Recognition of an actinomycete SHSP domain-containing protein by an antibody Fv

The surface covered by the binder comprised two helical stretches and the loop between them, where basic side chains and exposed backbone lay beside hydrophobic residues. It belonged to an SHSP domain-containing protein from Actinomycetota, of which the sequence here may be one domain. All structures were modelled, so every effect on binding is a prediction rather than a measurement.

Target: MMADGFNPQEMIDRFRERAEAVKKRNLPAVGGEERRLFIEQAERDFMDFSIISDASATLENGILTLSIDLRPPDSQSGEQG

Starting Fv: VH: QVQLVQSGAEVKKPGSSVKVSCKASGGIFSNFIISWVRQAPGQGLEWMGWIEVFSGYTNYAQKFQGRVIITADESSNTAYMELNSLKSEDTAVYYCAKDYFDPEDAIQYLTGEGFDIWGQGTMVTVSS VL: DIVLTQTPLSLPVSLGDQASISCRSSQSLLNVFGDNLLHWYLQKPGQSPKLLIYKASNRFSGVPDRFSGSGSGTDFTLKISRVEAEDLGVYFCSQYDYDTPVTFGAGTKLELK

Heavy- and light-chain residues carry the prefixes H: and L:, target residues carry none, and numbering is sequential along each chain. Initially, CDR-H3 ran along K23 to A29, with H:I107 reaching F38 and I39. H:E52 formed a salt bridge with R35, and L:V32 and L:F33 covered the helix from A42 to M47. Each variant was compared with the parent, the best design up to that point.

1. Carrying H:E104D and H:D105N, the binder was predicted to bind much like the parent, which was retained. Both CDR-H3 positions had only grazed the target around N26 and L27. The shorter H:D104 still brushed N26, while H:N105 gained a backbone hydrogen bond with L27 that brought no evident net benefit.

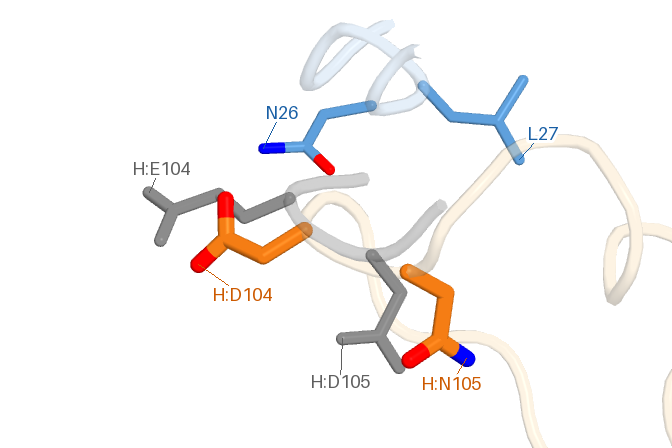
H:D105N and H:E104D beside N26 and L27, with old side chains gray, new ones orange and target residues blue. Throughout, dashed lines are the polar contacts of just the one model drawn; only those that persist from model to model count as bonds in the text.

2. H:Y57M, H:E104D, H:A106L and H:I107Y tightened the predicted hold on the target, and this variant became the parent. The pose shifted. Where alanine had rested on K24, H:L106 packed against R25 and F38 and made backbone hydrogen bonds with K23 and R25, largely assuming the former role of H:I107. H:Y107 in turn replaced H:Q108 against K23. H:M57 lay on G31 rather than G32, and H:D104 remained peripheral. H:D105 gained a salt bridge with K24, and H:Y109 met L27 and hydrogen-bonded to R35. Meanwhile, H:E52 lost its bond to G32 and H:F101 left R35. Leucine plausibly suited the greasy patch at F38, but no single edit could be credited.

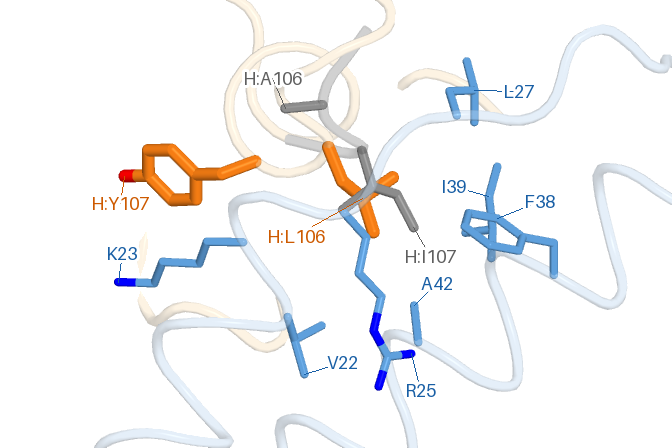
H:A106L and H:I107Y among target residues including K23, R25, F38 and I39.

3. For H:F54I with L:V32Q, the computed effect on binding was negative, and the parent stood. In CDR-H2, isoleucine lost the contact that phenylalanine had made with A29. In CDR-L1, valine had packed against E43 and M47, whereas the polar glutamine only skimmed E43 and F46. Either loss of packing could have contributed, and new contact between H:D105 and K24 did not compensate.

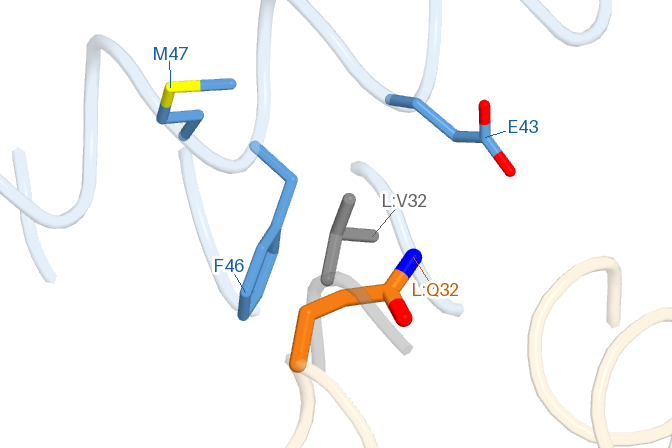
L:V32Q beside E43, F46 and M47.

4. With H:E52K, H:F54S, H:F101I and H:L106A, the binder was predicted to bind far more loosely, and the edits were discarded. No reliable pose emerged, so only the old contacts offered clues. Lysine replaced the acidic partner of R35 with a like charge, while the other edits shrank side chains that had covered A29, L27 and F38, respectively.

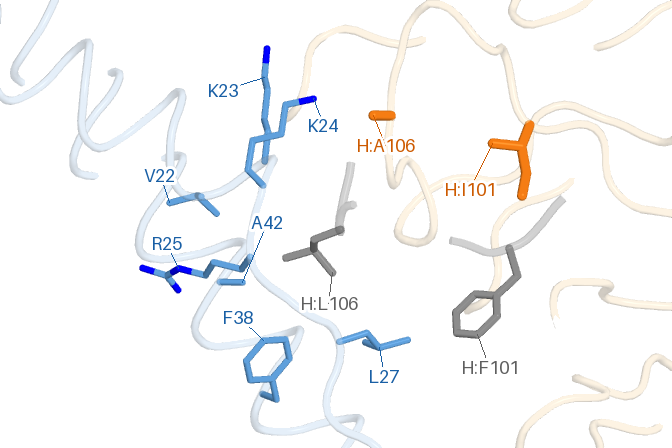
H:L106A and H:F101I laid onto the parent's pose, near R25, L27 and F38.

5. The predicted outcome of H:D105S, H:L106R, H:Y107D and H:Y109F was a large loss of binding, and the parent was kept. The complex could not be modelled with confidence. In the parent's geometry, arginine would have brought positive charge against R25 and F38, and aspartate would have removed the ring lying on K23. Serine could not maintain the salt bridge with K24, and phenylalanine lacked the hydroxyl available to R35.

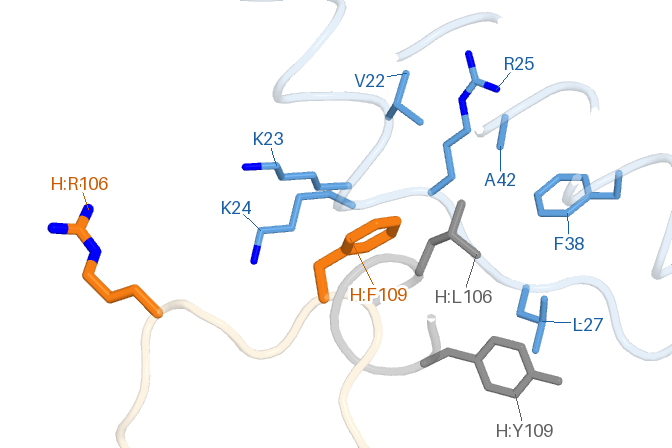
H:Y109F and H:L106R laid onto the parent's pose, near K23, R25, L27 and F38.

6. When H:D105N and H:T111S were introduced, predicted binding improved, and both were carried forward. H:N105 gave up the salt bridge with K24 and merely brushed K23 and R25, while position 111 made no lasting contact before or after. These contacts did not explain the gain, although they showed that the salt bridge was dispensable. H:D105N had also appeared in the neutral first variant, with a different companion edit and parent.

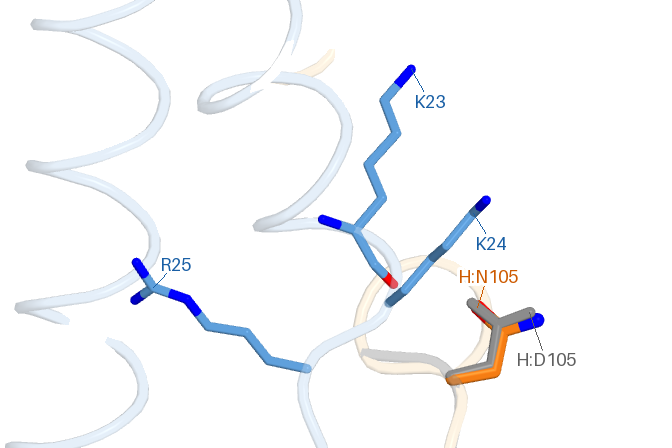
H:D105N beside K23, K24 and R25.

7. Carrying H:D104Q, H:L110N, L:F33R and L:Y98D, the binder was predicted to bind far worse than the parent and was set aside. It had no dependable pose. H:D104 had been marginal, but H:L110 and L:Y98 had packed on I39, and L:F33 on K23 and F46. Polar or charged replacements probably served this largely hydrophobic face poorly, and arginine may also have repelled K23.

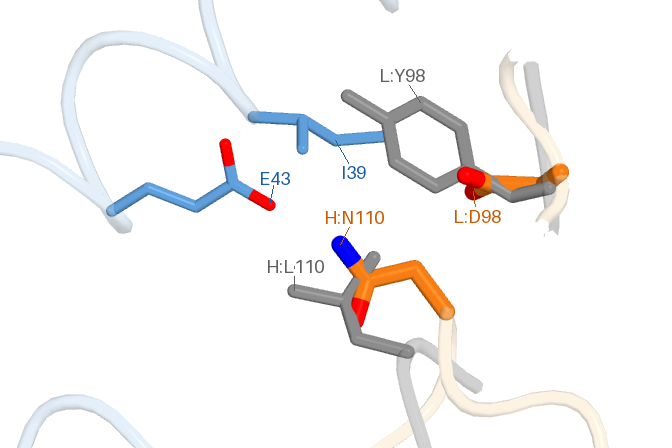
L:Y98D and H:L110N laid onto the parent's pose, near I39 and E43.

8. H:P103F, H:Y107L and L:F33L left the predicted hold far looser, so the parent remained. Again the model settled on no trustworthy arrangement. Proline had made a backbone hydrogen bond with L27, and the two aromatic residues had both packed on K23. If those rings mattered, hydrophobicity alone was not enough to replace them, although the added bulk at position 103 was another possible cause.

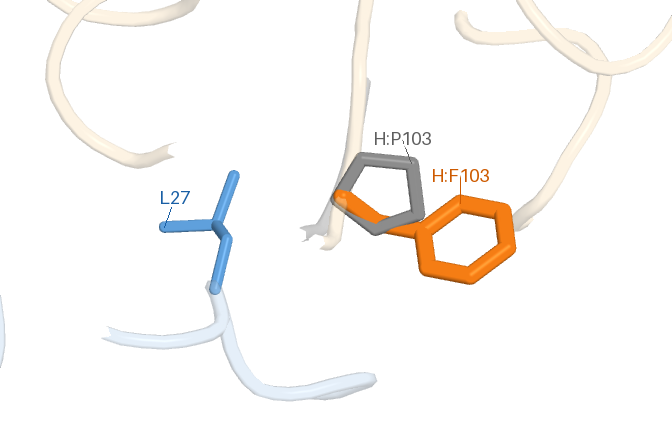
H:P103F beside L27.

9. For H:L106M with H:L110G, the computed effect was strongly negative, and neither edit was kept. No credible pose was found. The two leucines had covered the neighbouring helical residues F38 and I39. Methionine preserved hydrophobic character with a different shape, whereas glycine removed the side chain on I39 and may have made CDR-H3 too flexible.

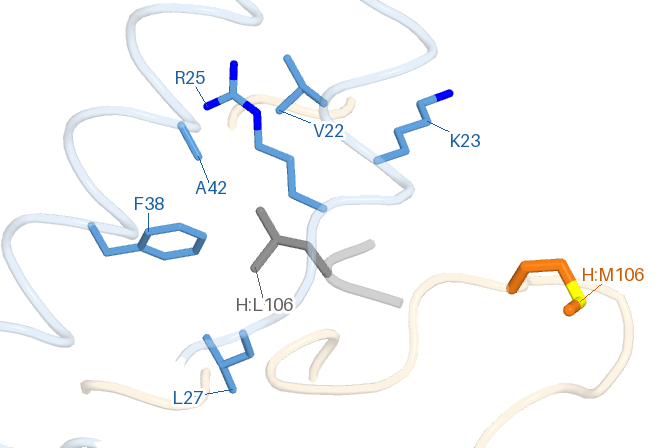
H:L106M laid onto the parent's pose, near R25, L27 and F38.

10. With H:F54S and H:P103K, the binder was predicted to bind about as tightly as the parent, which stayed in place. Serine lost the contact with A29, while lysine preserved the bond to L27, which required only backbone atoms. The ring at H:54 therefore seemed expendable, pointing indirectly to L:V32Q as the likelier liability in variant 3.

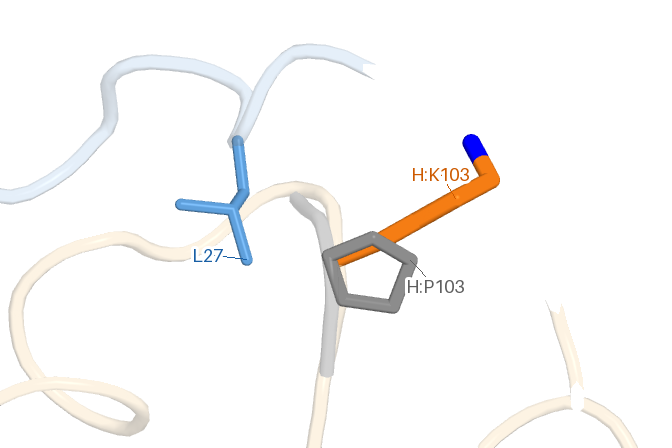
H:P103K beside L27.

11. The predicted outcome of H:S55K, H:N105S, H:Y107E and L:F33Y was a large loss of binding, and the variant was dropped. H:S55 had grazed R35, and lysine, though it reached A29, put a like charge close to that arginine. The other contacts changed little: H:S105 still brushed K23 and R25, H:E107 kept the backbone bond and packing with K23, and L:Y33 added E43 to K23 and F46. Repulsion at R35 was the most visible explanation, but loss of the H:107 ring could also have mattered.

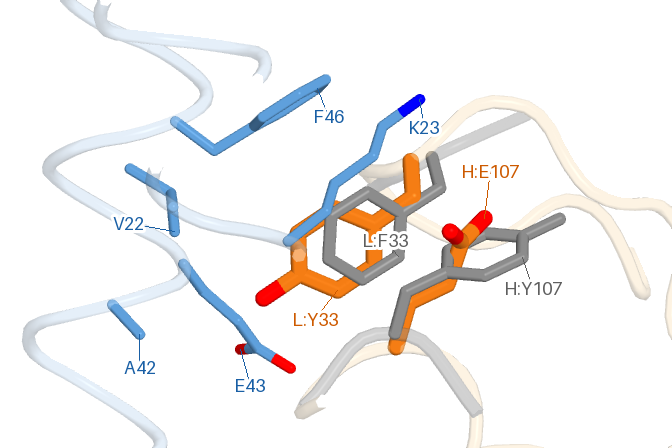
L:F33Y and H:Y107E near K23, E43 and F46.

12. When H:E52D and H:P103F were introduced, predicted binding weakened, and the parent was retained. Aspartate still paired with R35, and phenylalanine kept the backbone bond with L27. However, H:M57 lost its packing on G31 and H:Y109 its hydrogen bond to R35. The shorter acid or the bulky ring may have disturbed the arrangement around that arginine.

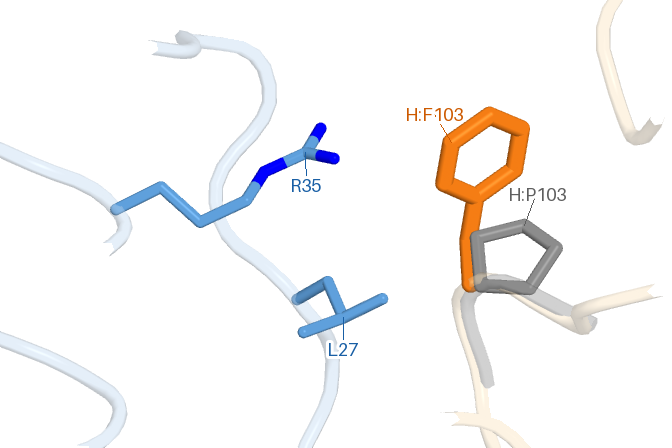
H:P103F with L27 and R35.

13. Carrying H:D104E, H:L106I and H:Y107I, the binder was predicted to bind worse than the parent and was not pursued. H:E104 now packed on N26, H:I107 kept the contacts with K23, and L:F33 gained E43. H:I106 added packing on K23 and L27 to that on R25 and F38, but lost the backbone bond with K23. Extra packing apparently failed to offset that loss or the removal of the tyrosine ring.

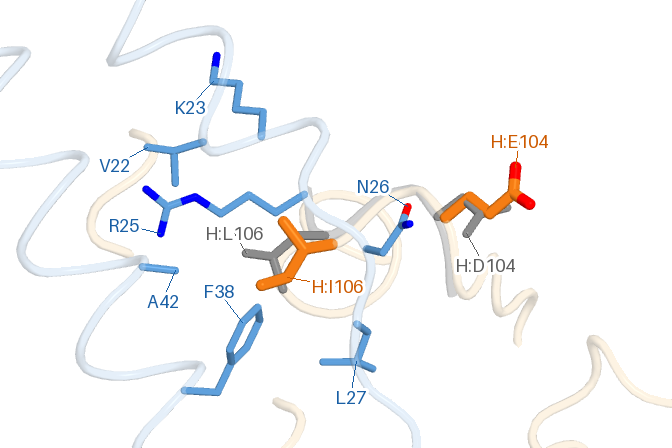
H:L106I and H:D104E near K23, R25, N26, L27 and F38.

14. H:S55P and H:P103V left the predicted hold essentially as it was, and the parent did not change. Proline skimmed R35 as serine had, without introducing a charge. Valine maintained the backbone bond with L27, consistent with position 103 contributing mainly through its main chain.

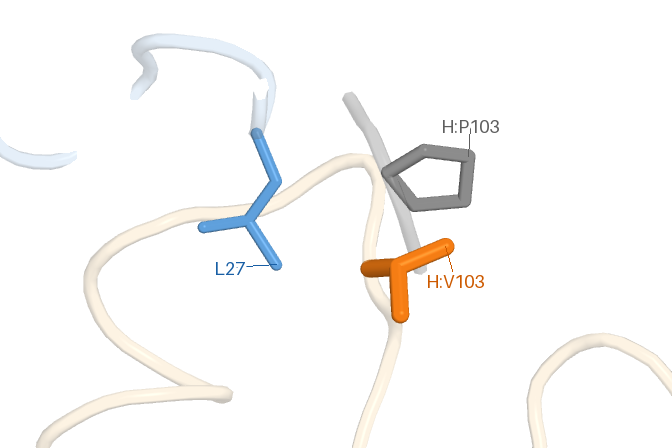
H:P103V beside L27.

15. For H:F32Y, L:F60A and L:Y98K, the computed effect on binding was positive, and all three were adopted. The first two positions, in CDR-H1 and CDR-L2, made no persistent target contact before or after. In CDR-L3, lysine gave up the tyrosine's packing on I39, while L:V32 gained contact with F46. That new packing may have helped, but the contacts gave no clear account of the improvement.

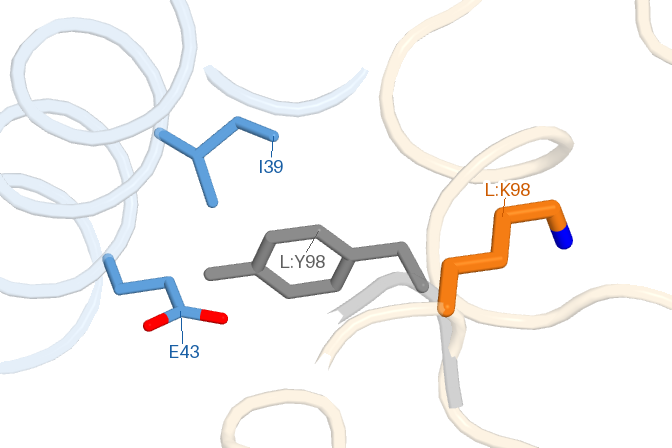
L:Y98K near I39 and E43.

Variant 15 was the best design overall. It was predicted to bind far better than the starting Fv, with an interface modelled at moderate confidence. It combined H:F32Y, H:Y57M, H:E104D, H:D105N, H:A106L, H:I107Y, H:T111S, L:F60A and L:Y98K.

Final Fv: VH: QVQLVQSGAEVKKPGSSVKVSCKASGGIFSNYIISWVRQAPGQGLEWMGWIEVFSGMTNYAQKFQGRVIITADESSNTAYMELNSLKSEDTAVYYCAKDYFDPDNLYQYLSGEGFDIWGQGTMVTVSS VL: DIVLTQTPLSLPVSLGDQASISCRSSQSLLNVFGDNLLHWYLQKPGQSPKLLIYKASNRASGVPDRFSGSGSGTDFTLKISRVEAEDLGVYFCSQYDKDTPVTFGAGTKLELK

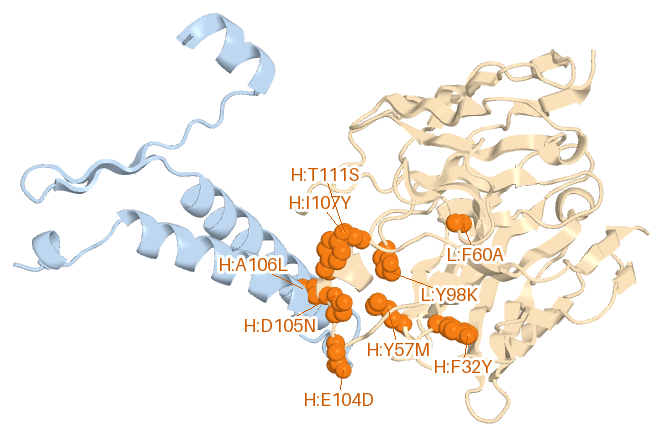
The final complex, with the target pale blue, the binder pale orange and side chains differing from the start as orange spheres.

The predictions favored a CDR-H3 backbone paired with K23, R25 and L27, supported by hydrophobic packing: leucine at H:106 on F38, tyrosine at H:107 on K23, leucine at H:110 on I39, and the rings of H:F101 and H:Y109 on L27. Around R35, they favored glutamate at H:52, the hydrogen bond from H:Y109 and methionine packing from H:57. On the helix bearing F46 and M47, they favored nonpolar L:V32 and aromatic L:F33. The contacts of H:F54 with A29 and L:Y98 with I39 appeared optional, as did the salt bridge with K24, and H:103 tolerated lysine or valine, whereas both variants with phenylalanine there fared worse. Because edits always came in groups, these preferences remained inferences. The changes they argued against were positive charge beside R35, small or polar replacements at H:106 and H:110, and loss of the aromatic rings flanking K23.